Q: The target is a DUF3304 domain-containing protein from Pseudomonadota, possibly just one domain of it, and the binder is an 87-residue minibinder.

Target: MHTTITGLVLGISVAACAQAAPDNPSVSVSAKAAAPAKATANLSAYNHTPDYIHEYWVNGQFGANAFAYGGGGSFVCCIVYPRQWTPGLTAVVRWRTSNSDPKGPLNEAWHEKTVPIDRYDRTGSTMNVHFLPGNEVRLVISNSDAYVPDYPGPRGPRKPAGFKF

Starting binder: IKELEKELKALFDKIKDPAVKAAILAQTAADRAKHAKSGAPPLSPDEEKIMALQQSLNAIVKQGSNPEPAKKLLDKVQIQMMVVQNQ

Predicted complex (target, then binder):
């Protein structure tokens, strides 16, 4: 027996909140809520961009900062995620950037994206947040770091030849 | 770097709860141990000091009821990393 679907359908018959809508068609209710146990991981970022990341958040959990073309040195506990990966599994990533030029304007900006979590076949101790050019983000569950050959995601960043801050 | 270390010490010394101070130190030591085992490129001695500052400050931001001074110091630490890496 792989799954028992224990659906939590909030806001239909429960009057504890002033909810007016029955099933809200614009809101997806996951049928795969939490029948297996949740796992926890540290957050760690890899920054594949020339920008400085002041802070990032995954599903409201504080990550850390990340130097331009840096990462893998800071680990912040904890993010909760399902032990079993399913298609459509996502997390919301928010992050705040500035350029790395200490003499120019900061050009601070907040970004937010709902990001698919890469498939994992087993749990891992780290959710690796890869910040990629073009405001793209990948989320990789692993037990290895991004600089070793068996890592399942993008290779860890290195400063491009000739790049100066 | 020495000025940043003094500023970090000042922030850390203002934390009153001994359990919070212990949690910060434990997290920083765990981060150092995990990074030392990683496949990441080796760091210069100055880069190691800056990484240690970053690790401590992120632990303070995580634990703190007032994270803004530590976040501001992280921005100074980032500037110092740029200086070291441009050498």
């Amino acid at each position: 027996m792989h799954t028992t679907i224990t659906g939590l359908v909030l806001g239909i018959s429960v009057a504890a909140c002033a909810q007016a809508a029955p099933d809200n068609p614009s809101v997806s209710v996951s049928a795969k809520a939490a029948a297996p146990a949740k796992a926890t991981a540290n957050l760690s970022a890899y920054n594949h961009t020339p920008d400085y990341i002041h802070e990032y958040w995954v599903n409201g959990q504080f990550g850390a900062n990340a130097f331009a073309y840096g990462g893998g040195g800071s680990f912040v506990c904890c993010i909760v995620y399902p032990r079993q990966w399913t298609p459509g599994l996502t997390a919301v990533v928010r992050w705040r950037t500035s350029n790395s030029d200490p003499k120019g304007p900061l050009n601070e900006a907040w970004h937010e994206k709902t990001v698919p979590i890469d498939r994992y076949d087993r749990t891992g101790s780290t959710m690796n947040v890869h910040f990629l050019p073009g405001n793209e983000v990948r989320l990789v569950i692993s037990n290895s770091d991004a600089y070793v050959p068996d890592y399942p995601g993008p290779r860890g960043p290195r400063k491009p030849a000739g790049f100066k801050f | 770097i020495k000025e940043l270390e003094k500023e970090l010490k000042a922030l850390f010394d203002k934390i009153k709860d001994p359990a919070v101070k212990a949690a910060i130190l434990a997290q920083t030591a765990a981060d150092r141990a995990k990074h030392a085992k990683s496949g990441a490129p080796p760091l210069s001695p100055d880069e190691e000091k800056i990484m240690a500052l970053q690790q401590s400050l992120n632990a303070i931001v995580k634990q703190g009821s007032n994270p803004e001074p530590a976040k501001k110091l992280l921005d100074k630490v980032q500037i110092q990393m740029m200086v070291v890496q441009n050498q």

Where do they meet?

A: The site spans target strands carrying Y52, H54, E55 and F62, and loops that include N65, F67, G72 to C78, S100, D145, Y147 and F165. The binder faces it with helices 2, 3 and 4 and one loop. All structures and effects on binding here are computed, not measured.

Q: What does L to T at position 74, in the binder's helix 4, do?

A: It brings a large predicted loss against the starting design. Leucine only grazes target Y52 and N65, yet with threonine the binder cannot be placed reliably. Threonine is more polar and branches at its beta carbon, so it may unsettle the helix.

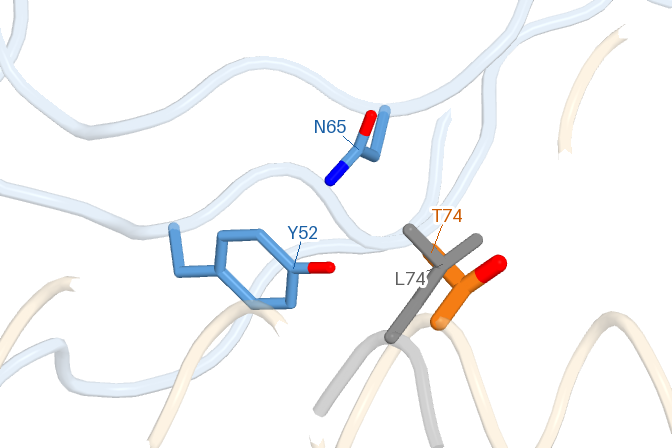
L to T at position 74 near target Y52 and N65, with the old side chain gray, the new one orange and target residues blue. Throughout, dashed lines are the polar contacts of just the one model drawn; some don't hold up in repeat predictions, and the text doesn't count them.

Q: And Q to F at position 85, further along that helix?

A: The predicted loss is large. Both residues lie against target F165 and make a backbone hydrogen bond to target K159, but the binder's neighbouring N86 loses its backbone bond to target K164. The rigid ring may disturb the end of the helix.

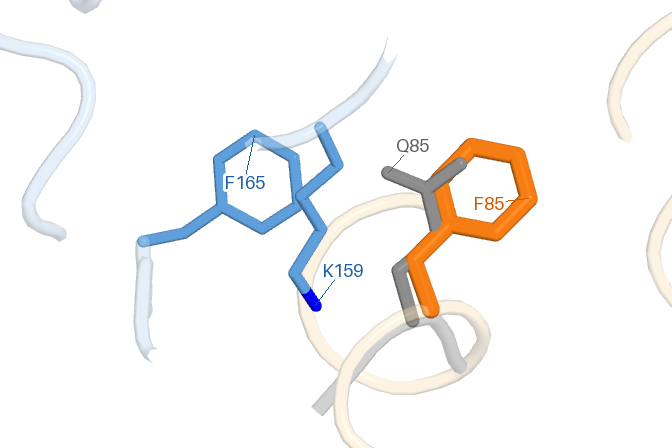
Q to F at position 85, with target K159 and F165.

Q: What about L to I at position 74?

A: This too is a large predicted loss. Isoleucine rests against target N65, but the binder shifts, and its K34, S38 and N86 lose interactions with target T126, D145 and K164, respectively. Isoleucine is hydrophobic like leucine but beta-branched like threonine, which suggests that shape is the problem in both variants.

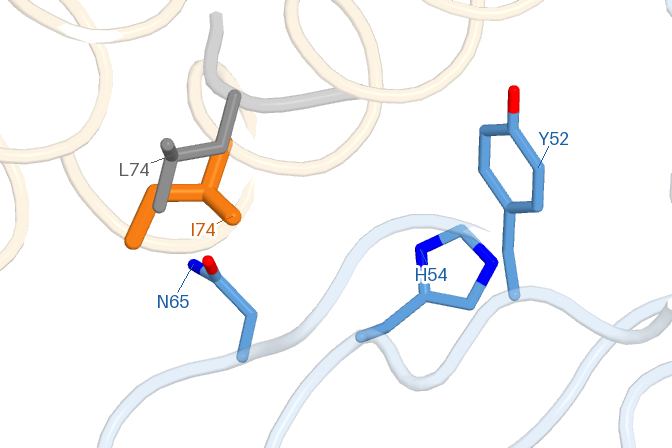
L to I at position 74, with target Y52, H54 and N65.

Q: How does Q to G at position 78, also in helix 4, fare?

A: It gives a predicted loss. Glutamine leans on the rings of target Y52 and F67, which glycine hardly reaches. The binder moves, gaining a salt bridge from its D75 to target R96 but losing, among other contacts, the hydrogen bond from its N58 to target N65. Glycine probably leaves a gap and loosens the helix.

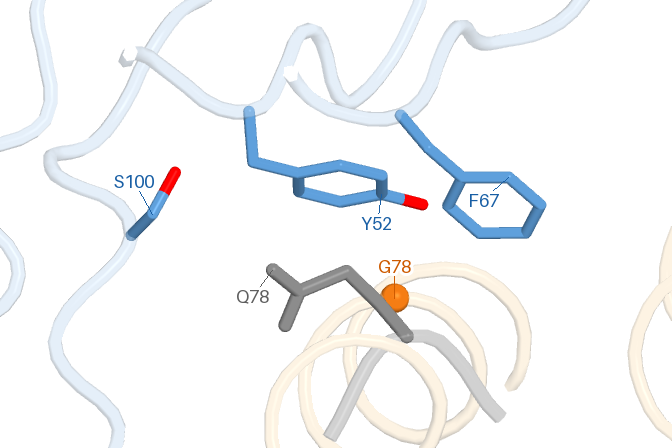
Q to G at position 78, with target Y52, F67 and S100.

Q: Next door, what follows from V to M at position 77?

A: A predicted loss follows. Despite its length, methionine only brushes target F67, as valine does. The binder settles differently, with its L74 and D75 forming hydrogen bonds to target Y52 while contacts with target N65, V76 and D145 are lost. That exchange seems unfavorable.

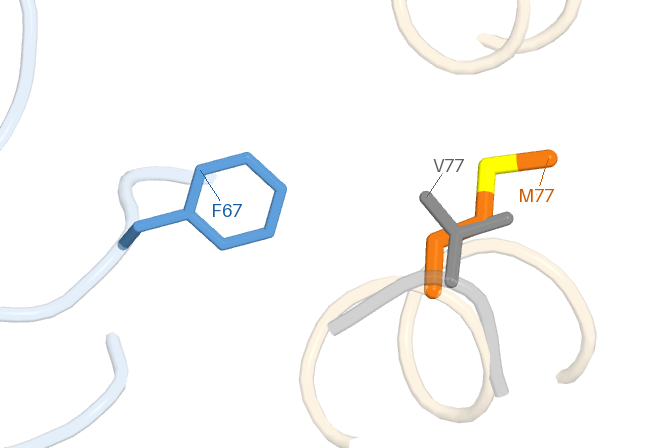
V to M at position 77, with target F67.

Q: What happens with Q to H at position 78?

A: There is a large predicted gain, and this variant becomes the best design so far. Histidine touches the same target Y52 and F67, but its flat ring may fit these aromatic neighbours better than a flexible glutamine. Elsewhere, binder I50 reaches target F67 and binder I79 reaches target P102. Binder M82 trades target P102 for D101, and binder M51 leaves target G73.

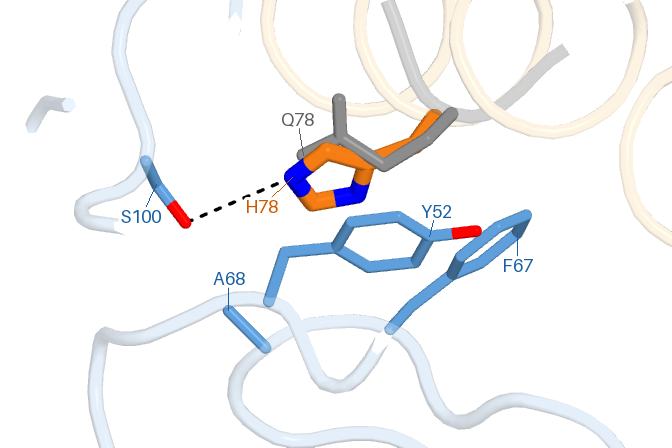
Q to H at position 78, with target Y52, F67, A68 and S100.

Q: With H78 carried forward, what does V to A at position 61, in helix 3, change?

A: Predicted binding is about the same, so valine stays. Alanine still meets target F62, although binder H35 loses contact with target G73. A methyl group appears to be enough here.

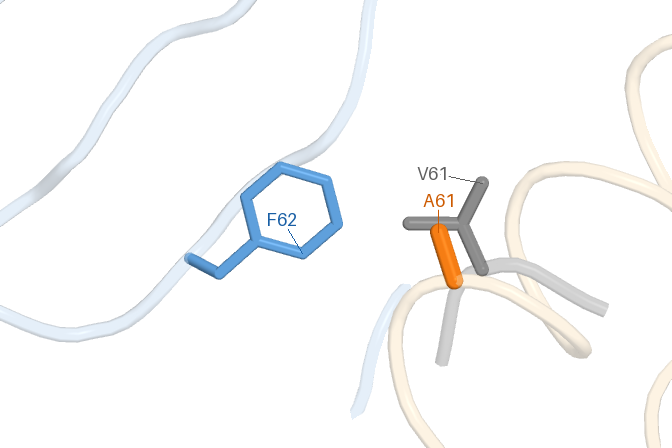
V to A at position 61, with target F62.

Q: And M to L at position 82, in helix 4?

A: That mutation is a predicted loss. Methionine fits against target S100, D101 and F165, while leucine swaps D101 for P102. Binder Q85 gains contact with target F165, but binder N86 no longer nestles against target K164. An unbranched chain may follow these target loops more easily.

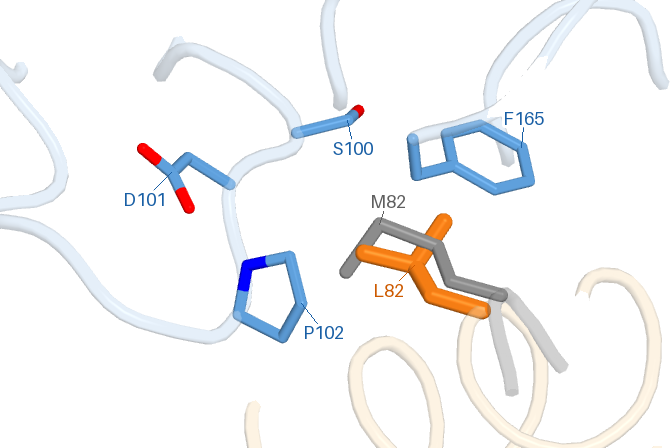
M to L at position 82, with target S100, D101, P102 and F165.

Q: What about its neighbour, with M to V at position 81?

A: The variant shows a large predicted loss. Methionine lies against target F67, whereas valine yields no trustworthy arrangement of the complex. A short, beta-branched side chain may both fall short of the ring and weaken the helix.

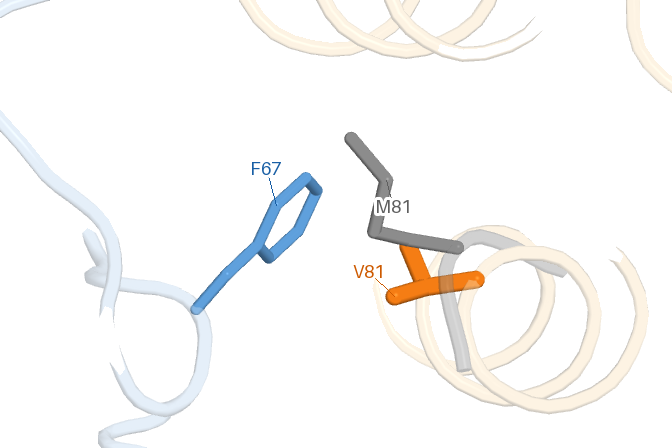
M to V at position 81, with target F67 and the variant laid onto the earlier design's pose.

Q: In helix 3, how does K to N at position 62 turn out?

A: It comes out as a predicted loss. Asparagine keeps lysine's contact with target V76 and its hydrogen bond to the backbone of target C77, so the local contacts do not explain it. The cost may lie further off, where binder H35 leaves target G73 and binder S38 and G39 let go of target D145.

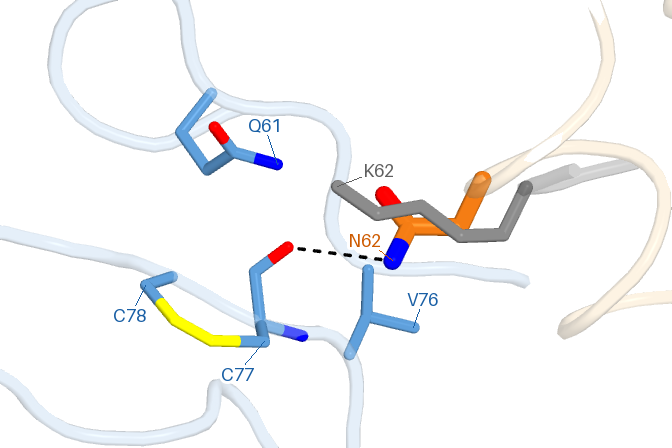
K to N at position 62, with target Q61, V76, C77 and C78.

Q: What does Q to M at position 85 do?

A: It produces a predicted loss. In the best design so far, glutamine only skims target K159 and F165. Methionine sits closely against both and makes a backbone hydrogen bond to K159, so these contacts leave the result unexplained. Since phenylalanine also fares poorly, the position may prefer a polar residue.

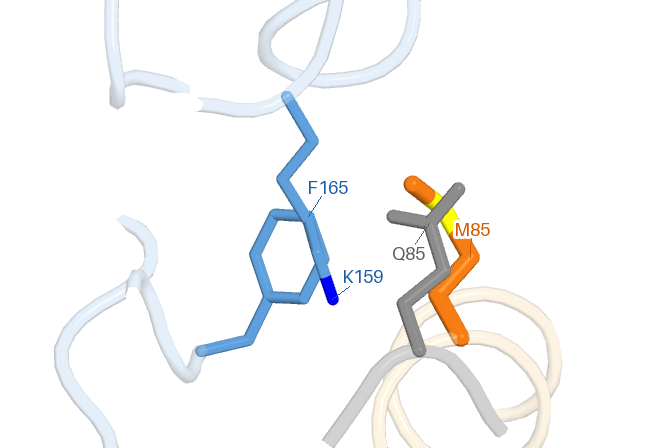
Q to M at position 85, with target K159 and F165.

Q: And N to Y at position 58, in helix 3?

A: A large loss is predicted. Asparagine tucks against target A64 and hydrogen-bonds to target N65 and S74. With tyrosine, no dependable binding position emerges. Its ring is probably too big for the space and unable to reproduce those bonds.

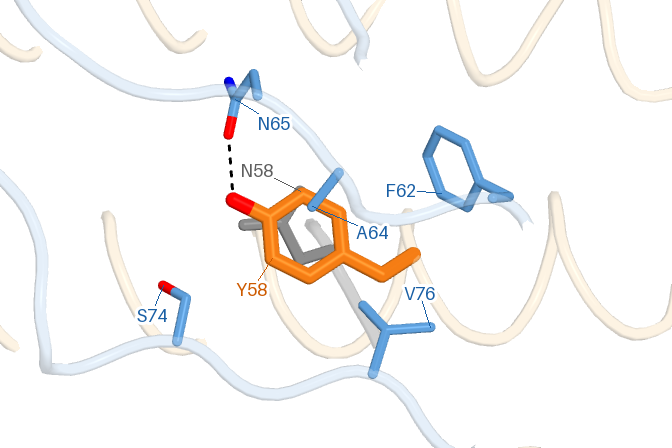
N to Y at position 58, with target F62, A64, N65, S74 and V76.

Q: How about M to W at position 82?

A: Tryptophan causes a large predicted loss. It keeps target D101 and F165 and reaches P102 and K103, but gives up S100. Binder N86 loses its hold on target K164, and binder I50 leaves target F67. As with leucine, a different shape here seems to disturb the end of helix 4.

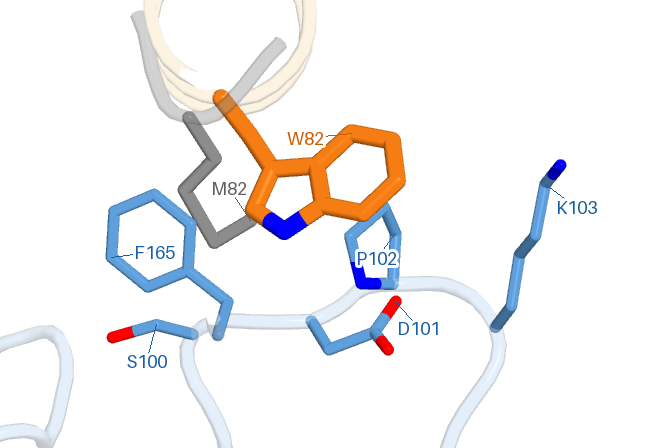
M to W at position 82, with target S100, D101, P102, K103 and F165.

Q: What comes of D to S at position 75, in helix 4?

A: The prediction is essentially unchanged, and aspartate is kept. Its hydrogen bond to target H54 disappears, with serine only just reaching target Y52 and H54, and binder I79 leaves target P102. That hydrogen bond apparently contributes little.

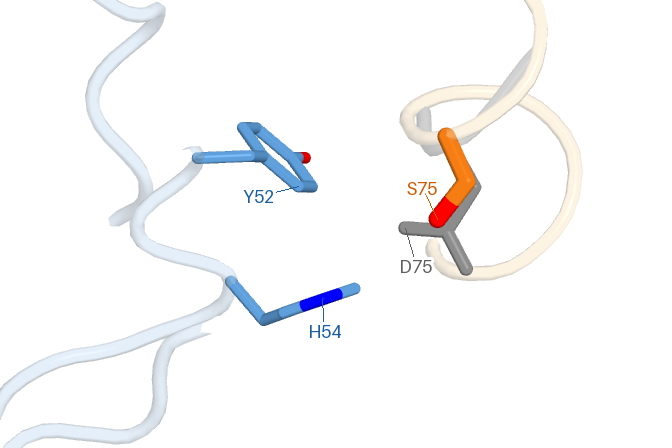
D to S at position 75, with target Y52 and H54.

Q: And V to F at position 61?

A: Here the predicted loss is large. Phenylalanine still touches target F62, but binder S38 and G39 lose target D145, binder I50 loses target F67, and binder K71 comes close to the likewise positive target R96. Given that alanine is tolerated, the extra bulk probably pries at the interface.

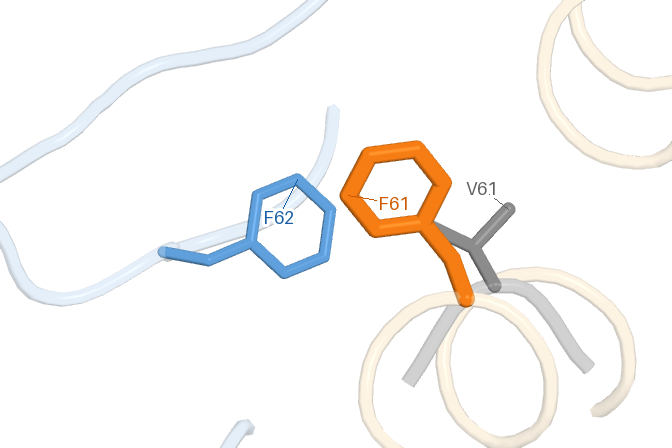
V to F at position 61, with target F62.

Q: In helix 2, what does D to S at position 31 do?

A: It gives a predicted gain and joins H78 in the best design so far. Aspartate rests against target S74 and F75, whereas serine hydrogen-bonds to the backbone of F75, as binder Q27 loses its own bond there. Binder M51 regains target G73, binder N58 adds a bond to the backbone of target N65, and binder K62 meets target F62. A small, neutral hydroxyl may suit this loop better than a carboxylate, which is costly to shield from water.

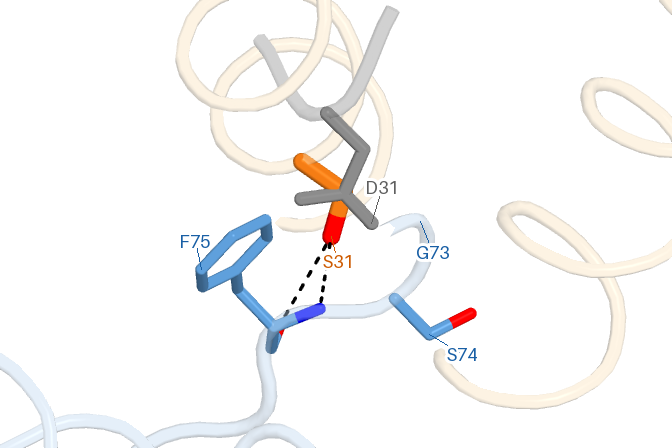
D to S at position 31, with target G73, S74 and F75.

Q: On that design, what about D to E at position 75?

A: The result is a predicted loss. Glutamate keeps the hydrogen bond to target H54, and binder S38 gains one to target D145, but binder Q54, N58 and L74 each lose an interaction with target N65. The longer side chain may push that region out of register.

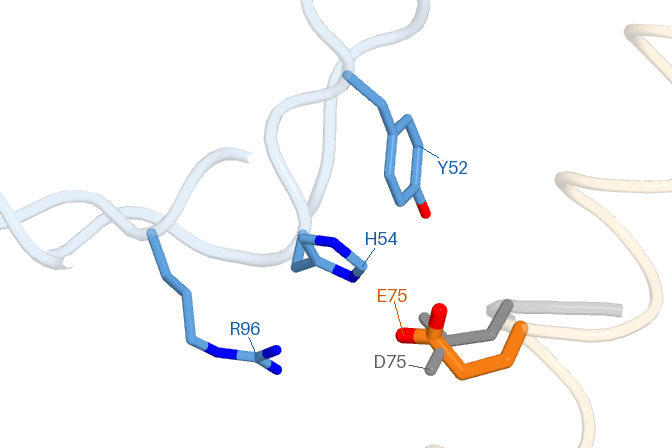
D to E at position 75, with target Y52, H54 and R96.

Q: Which design is best overall?

A: The one with Q to H at position 78 and D to S at position 31. It shows a large predicted gain over the start, and its interface is modelled with confidence.

Final binder: IKELEKELKALFDKIKDPAVKAAILAQTAASRAKHAKSGAPPLSPDEEKIMALQQSLNAIVKQGSNPEPAKKLLDKVHIQMMVVQNQ

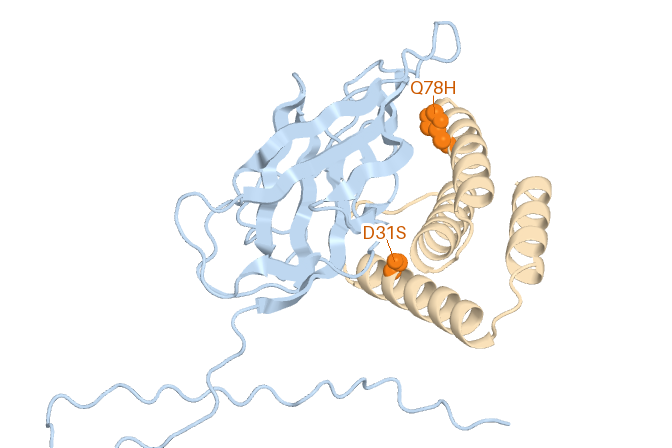
The final complex, with the target pale blue, the binder pale orange and the changed side chains, binder S31 and H78, as orange spheres.

Q: So what does this target want from a binder?

A: The predictions favor covering target Y52 and F67 with a histidine ring at binder position 78, with binder I50, Q54 and M81 also around F67. They favor compact, neutral hydrogen bonders nearby: binder N58 for target N65 and S74, and binder S31 for the backbone of target F75. Near target F165, the preferred binder residues are a flexible methionine at 82 and a polar glutamine at 85, with N86 holding target K164. Lysine is preferred to asparagine at binder position 62, and the binder loop's contacts with target D145 seem worth preserving.

On the binder, the predictions argue against beta-branched residues at 74 and 81, glycine at 78, longer replacements at 75 and 77, and large aromatic rings at 58, 61, 82 and 85. Smaller side chains are tolerated at 61 and 75. A mutation is best judged across the whole interface, since a predicted loss often comes with local contacts intact and distant ones gone.